# Binder design against a DUF2384 domain-containing protein

The binder covers a mostly helical surface of its target, a DUF2384 domain-containing protein from a Gemmatimonadota bacterium. Aromatic and aliphatic side chains make up much of this patch, along with a few charged ones.

Target sequence: MTIATTAPLGETAQILGVRYRLHNGFDLIEMSNRGIARSELIKLAEYLAISPGQLIRLLPISERTVQRHGDAKPFSRAVSEQVIQIASVAARGVAVFEDRDHFLYWLKQPCVALGNKVPLELLNSRFGADIVLNELGRIEHGVFA

Starting minibinder, 63 residues: MLSEEEKEAVRKHLRPFAPLIRKKVRESGGDPAVQRRAALNKWLILQGYENLEDYDFLLKEIE

Here is the predicted structure of the unmutated complex.
Amino acid sequence: MTIATTAPLGETAQILGVRYRLHNGFDLIEMSNRGIARSELIKLAEYLAISPGQLIRLLPISERTVQRHGDAKPFSRAVSEQVIQIASVAARGVAVFEDRDHFLYWLKQPCVALGNKVPLELLNSRFGADIVLNELGRIEHGVFA
Amino acid sequence: MLSEEEKEAVRKHLRPFAPLIRKKVRESGGDPAVQRRAALNKWLILQGYENLEDYDFLLKEIE
């Protein structure tokens, strides 16, 4: 995973509201295997200032399935990996912009450098997340350096 | 030549970058006017804009 070693792991954990510390990318793998619960999904949506429904549309799970899901029951590995990936992208983006609200504005608007695609909408896949991460790196080193 | 609608669209695209650009220009220790123009040109090129002179109206956004 291209984001595991460069992502701000502490911020990723905080965004998801998990109690344990993440020291490296292997801890992200373990977190995905253990699974995230509804509370982590809701905290991510709150952090991104989007509705839970908007976040769920980025995940391989329907809104109905999430609504029926037990509060403490971990989501599948596939869903959990995607939630963690989005949180990691957010942690990276906030670090690049040095401001959550400025990053979120960028995340939610058409991005000229990406052919007017909205970066948030690309986070529905690992390939889209990689595109967003690459653009954040270009911004950091090309604009903010 | 950019229409007013096109100018406003570009302002929106620059908006999330402007505060940190201002901060980085301030921290650079260089001539602010020179640094602002350099930063704007870098941003324009990175986004894929051409004819950089057409975008001088954006300098106010990063002052």

The binder's first helix lies against target residues F97, E98, H102, Y105, W106, I139 and F144, while its second meets R138, I139 and V143. Both also reach V112 in a target loop. All structures and binding outcomes here come from computation, not from measurement. Each candidate is made from, and compared with, the best design so far, called the template. Edits always refer to the binder.

1. What does K23H, in the first helix, do to the starting design? Predicted affinity is far lower, and the edit is dropped. K23 forms a salt bridge with target E98, and histidine, shorter and mostly uncharged, is probably a poor substitute. The candidate cannot be placed reliably on the target, so its contacts are unknown.

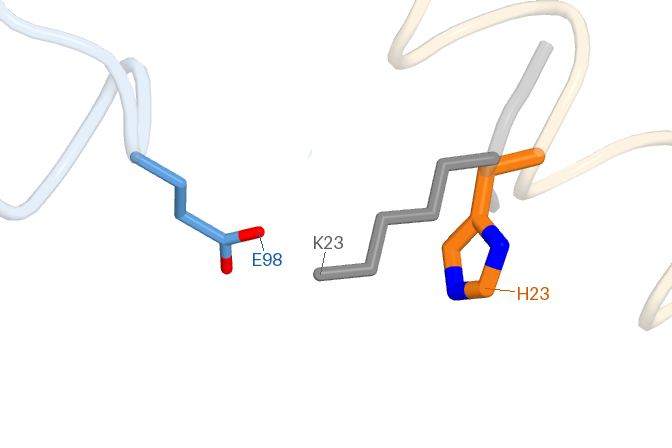
K23H is shown with target E98, with the old side chain in gray, the new one in orange and the target in blue. The close-ups each come from a single predicted structure, whose polar contacts are dashed; only those that persist from model to model count as bonds in the text.

2. How does P16M, also in the first helix, compare? It scores far below the template. The compact proline ring rests against target H102, Y105 and W106. A long, flexible methionine may fit badly among these rings, although there is no dependable model of the new complex to confirm this.

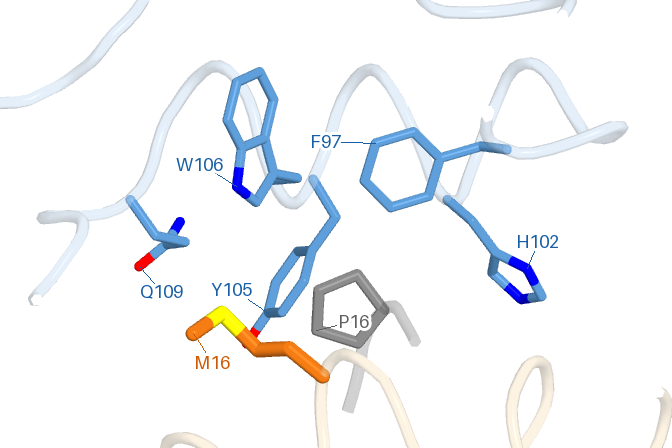
P16M is shown with target F97, H102, Y105 and W106.

3. What follows when H13Y in the first helix joins Q47R in the second? The pair brings a large predicted loss. Both original residues lie against target V112, where a bigger ring or a new positive charge could be awkward. The binding arrangement becomes uncertain, and neither edit can be singled out.

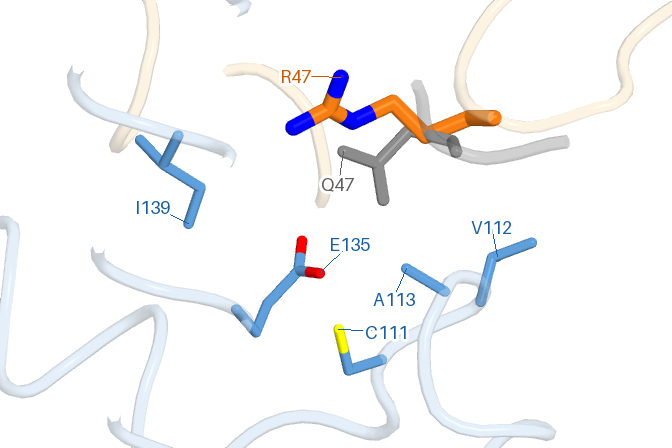
Q47R is shown with target C111, V112, A113, E135 and I139.

4. How do the second-helix edits K42H and Q47V fare together? The candidate is far inferior by the score, so the starting design remains the template. K42 only grazes target G142 and A145, while Q47 leans on V112. Both replacements are shorter, and valine is less suited to a helix, but without a trustworthy structure these are only possible causes.

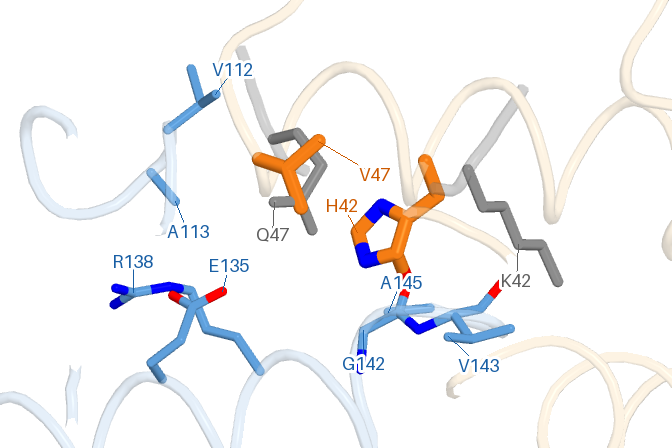
K42H and Q47V are shown with target V112, A113, G142 and A145.

5. What comes of pairing H13Q with the second-helix edit L46H? Predicted affinity is higher, and both edits enter the template. Q13 keeps the contact with target V112 and adds hydrogen bonds to the backbone of P110 and V112. Like the leucine, whose backbone bonds to target R138, H46 sits against R138, I139 and V143, but it also hydrogen-bonds to E135. Elsewhere, binder K42 gains a bond to the target's A145 backbone, and binder K24 loses its salt bridge with E98. The added hydrogen bonds plausibly explain the gain, though the credit cannot be divided between the edits.

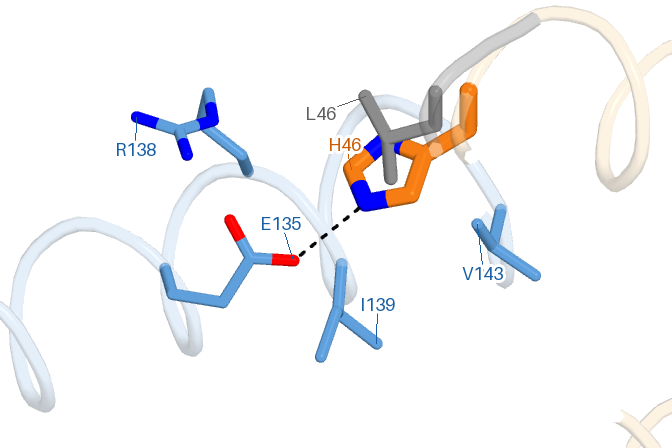
L46H is shown with target E135, R138, I139 and V143.

6. What is the effect of D54I, in the third helix? It scores below the template and is set aside. Neither side chain has a lasting contact with the target, yet binder R15 loses its hydrogen bond to target Y105. The effect may be indirect, as local contacts do not explain it.

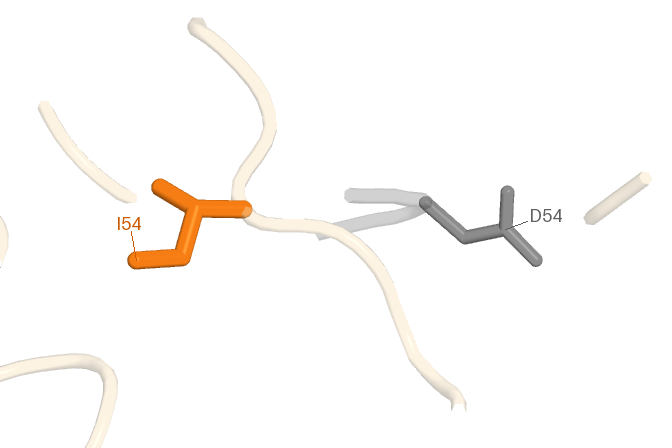
D54I is shown with the old binder overlaid on the new pose and no target residue near enough to draw.

7. Where do the neighboring first-helix edits P16F and F17W leave predicted affinity? It is far lower. F16 keeps the proline's partners and adds target F97, while W17 keeps F97, I139 and F144 but trades W106 for V143. Binder Q13 loses its hold on the target loop, and binder E27 approaches the like-charged E98, although the K24 salt bridge returns. Together, the larger rings may push the helix out of position.

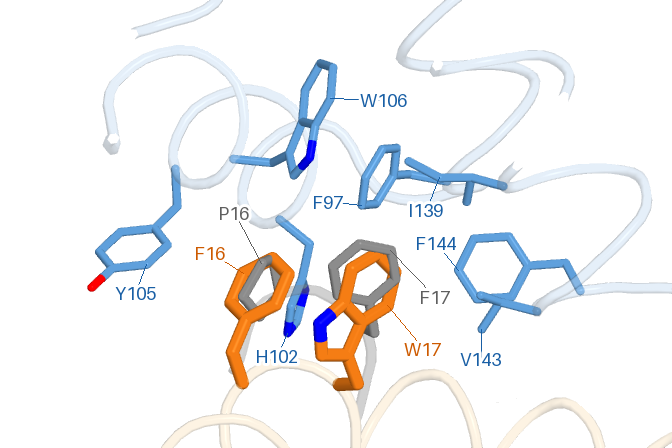
P16F and F17W are shown with target F97, H102, Y105, W106, I139 and F144.

8. How does the design respond to R15Y, in the first helix? The result is a predicted gain, and Y15 is carried forward. Arginine touches and hydrogen-bonds to target Y105, whereas tyrosine gives up that bond and lies against both H102 and Y105. Broader contact between rings appears to be worth more here than the hydrogen bond.

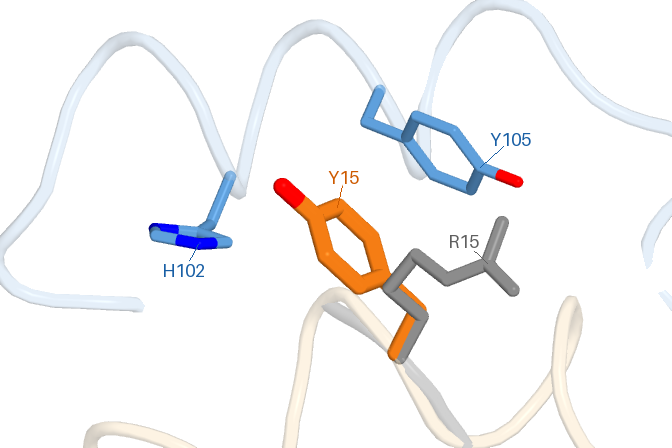
R15Y is shown with target H102 and Y105.

9. What happens with Y15L and F17L combined? This candidate scores far below the template. L15 no longer holds target H102 or Y105, and L17 keeps F97 and I139 but loses W106 and F144. Binder W43 and H46 also come away from target V143, and new contacts with target E135 and A113 do not compensate. Leucine seems to lack the reach and flat face of the rings, though the edits are not tested separately.

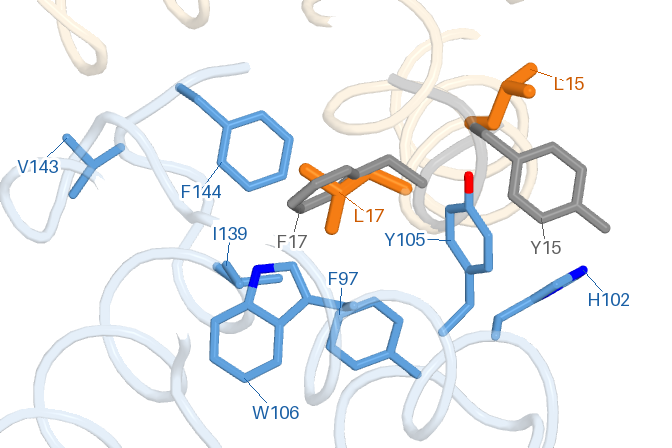
Y15L and F17L are shown with target F97, H102, Y105, W106, I139 and F144.

10. How does P16V perform alongside F17Y? There is a large predicted loss, and the template stands. V16 meets the proline's partners plus target F97. Y17 gains a hydrogen bond to target W106 but loses F97, and binder H46 slips off I139. Branched valine may change how the helix sits, but this pair alone cannot show which edit is responsible.

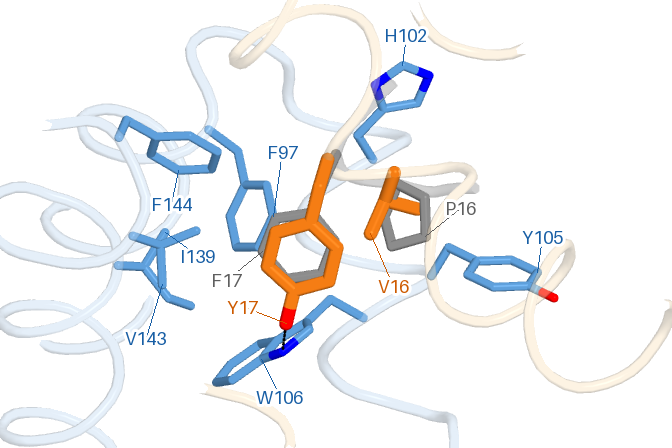
P16V and F17Y are shown with target F97, H102, Y105, W106, I139 and F144.

11. What do L14F in the first helix and H46G in the second produce? The candidate is inferior by the score. Position 14 makes no consistent target contact with either side chain. Glycine bonds to target R138 through its backbone, but gives up the histidine's bond to E135 and its packing against R138, I139 and V143. That missing side chain is the likelier cause, although F14 could contribute.

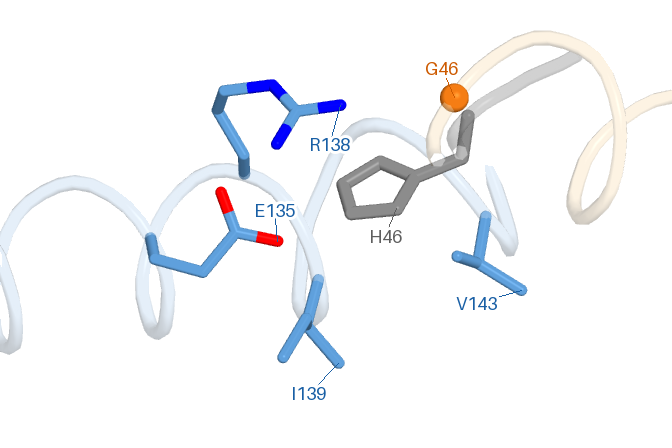
H46G is shown with target E135, R138, I139 and V143.

12. How does F17Y perform alongside Q47M? It scores above the template, and both edits are kept. Y17 retains the phenylalanine's contacts with target F97, W106, I139 and F144 while adding a hydrogen bond to W106. Where Q47 only brushes target V112 and A113, methionine settles against them, and binder Y49 regains contact with V112. Since tyrosine is acceptable here, P16V becomes the main suspect in candidate 10.

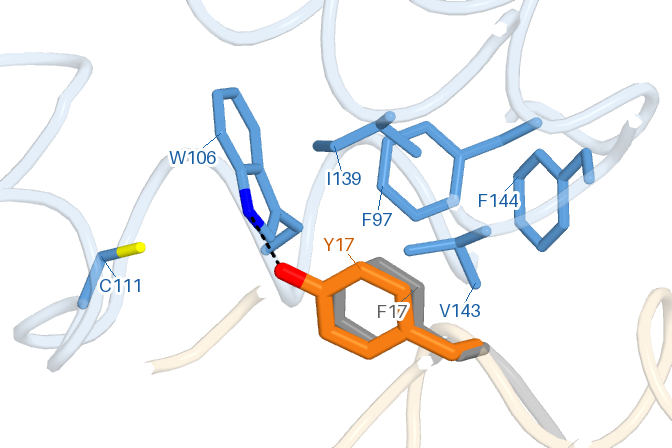
F17Y is shown with target F97, W106, I139 and F144.

13. What does the reversal M47Q do alone? Predicted affinity is lower, so M47 stays. Methionine's close fit against target V112 and A113 gives way to a glancing contact. This isolates a contribution from position 47 and suggests that these small nonpolar loop residues prefer a hydrophobic partner to an amide.

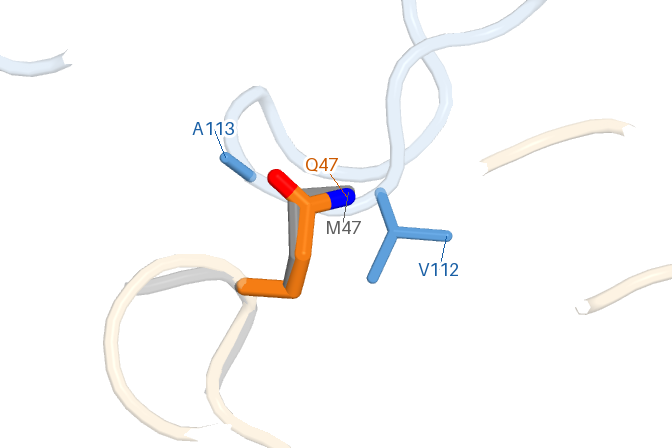
M47Q is shown with target V112 and A113.

14. How does P16G with Y17F compare? The pair gives a predicted loss and is not kept. Glycine hardly reaches the target rings that proline rests on, and F17 keeps the packing of Y17 without its bond to target W106. Binder M47 also loses V112. Lost ring contact, a more flexible backbone and the missing hydroxyl could each play a part.

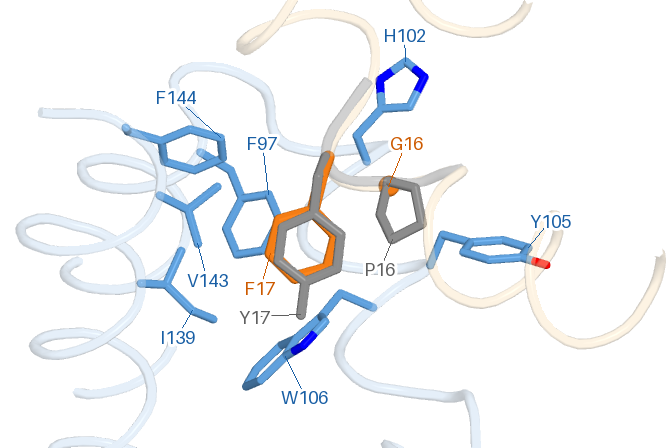
P16G and Y17F are shown with target F97, H102, Y105, W106, I139 and F144.

15. What results from K42R, in the second helix? The candidate scores about level with the template, which keeps K42. Lysine's hydrogen bond to the target's A145 backbone disappears, and arginine only skims G142 and V143. That bond therefore seems to matter little, at least when the positive charge remains.

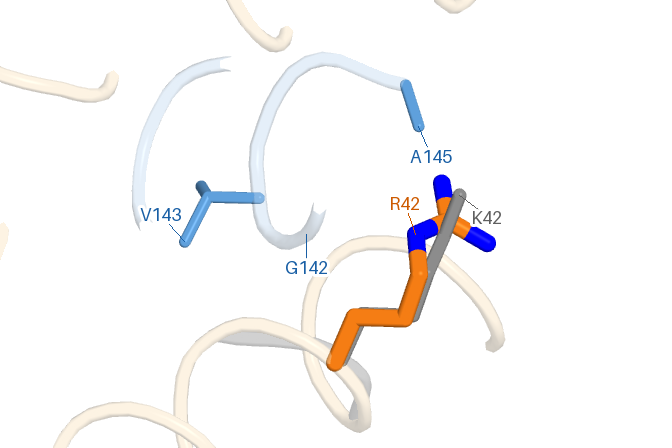
K42R is shown with target G142, V143 and A145.

16. How do K42L and M47H fare together? Predicted affinity is far lower, and neither is adopted. L42 exchanges the bond to target A145 for contact with F144, while H47 still meets V112 and A113. Binder I21 and W43 lose target V143, however, and binder H46 loses I139. The pair appears to loosen nearby hydrophobic packing, with each edit's share unknown.

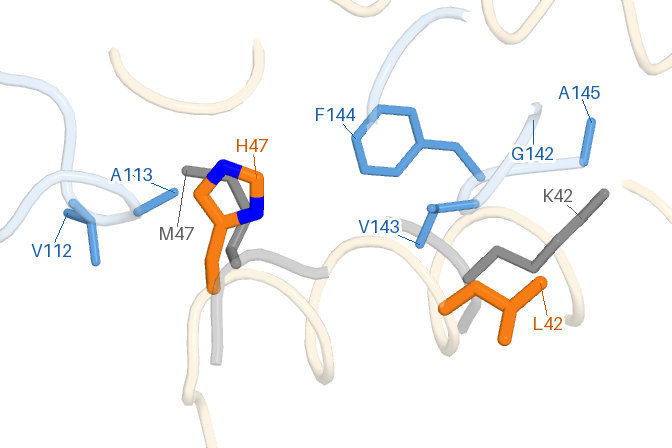
K42L and M47H are shown with target V112, A113, V143, F144 and A145.

The best design overall is candidate 12, which carries H13Q, R15Y, F17Y, L46H and Q47M. It scores far above the starting design, and its interface is predicted with confidence.

Final sequence: MLSEEEKEAVRKQLYPYAPLIRKKVRESGGDPAVQRRAALNKWLIHMGYENLEDYDFLLKEIE

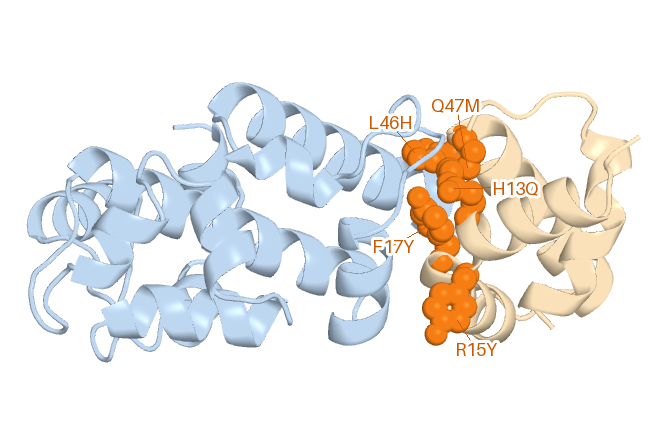
The whole final complex is shown with the target in pale blue, the binder in pale orange and the side chains changed from the start as orange spheres.

On the binder's first helix, the predictions favor rings of the appropriate size against the target's aromatic patch: tyrosine at 15 beside H102 and Y105, compact proline at 16, and tyrosine or phenylalanine at 17 against F97, W106, I139 and F144. They also favor lysine at 23, opposite target E98. Binder P19, L20, I21, W43 and Y49 supply further packing, though no edit tests them.

At the target loop, the predictions favor a flexible hydrophobic side chain, methionine, at binder position 47. Glutamine at 13 and histidine at 46 are favored as a pair, adding hydrogen bonds to the loop backbone and to target E135 while preserving packing. Position 42 accepts lysine or arginine.

The predictions argue against replacing P16, putting histidine at 23 or placing isoleucine at 54. Leucine or tryptophan at 17, leucine at 15 and glycine at 46 also look unfavorable, though they appear only alongside other edits. Overall, the favored designs add contacts while keeping the existing hydrophobic packing in place.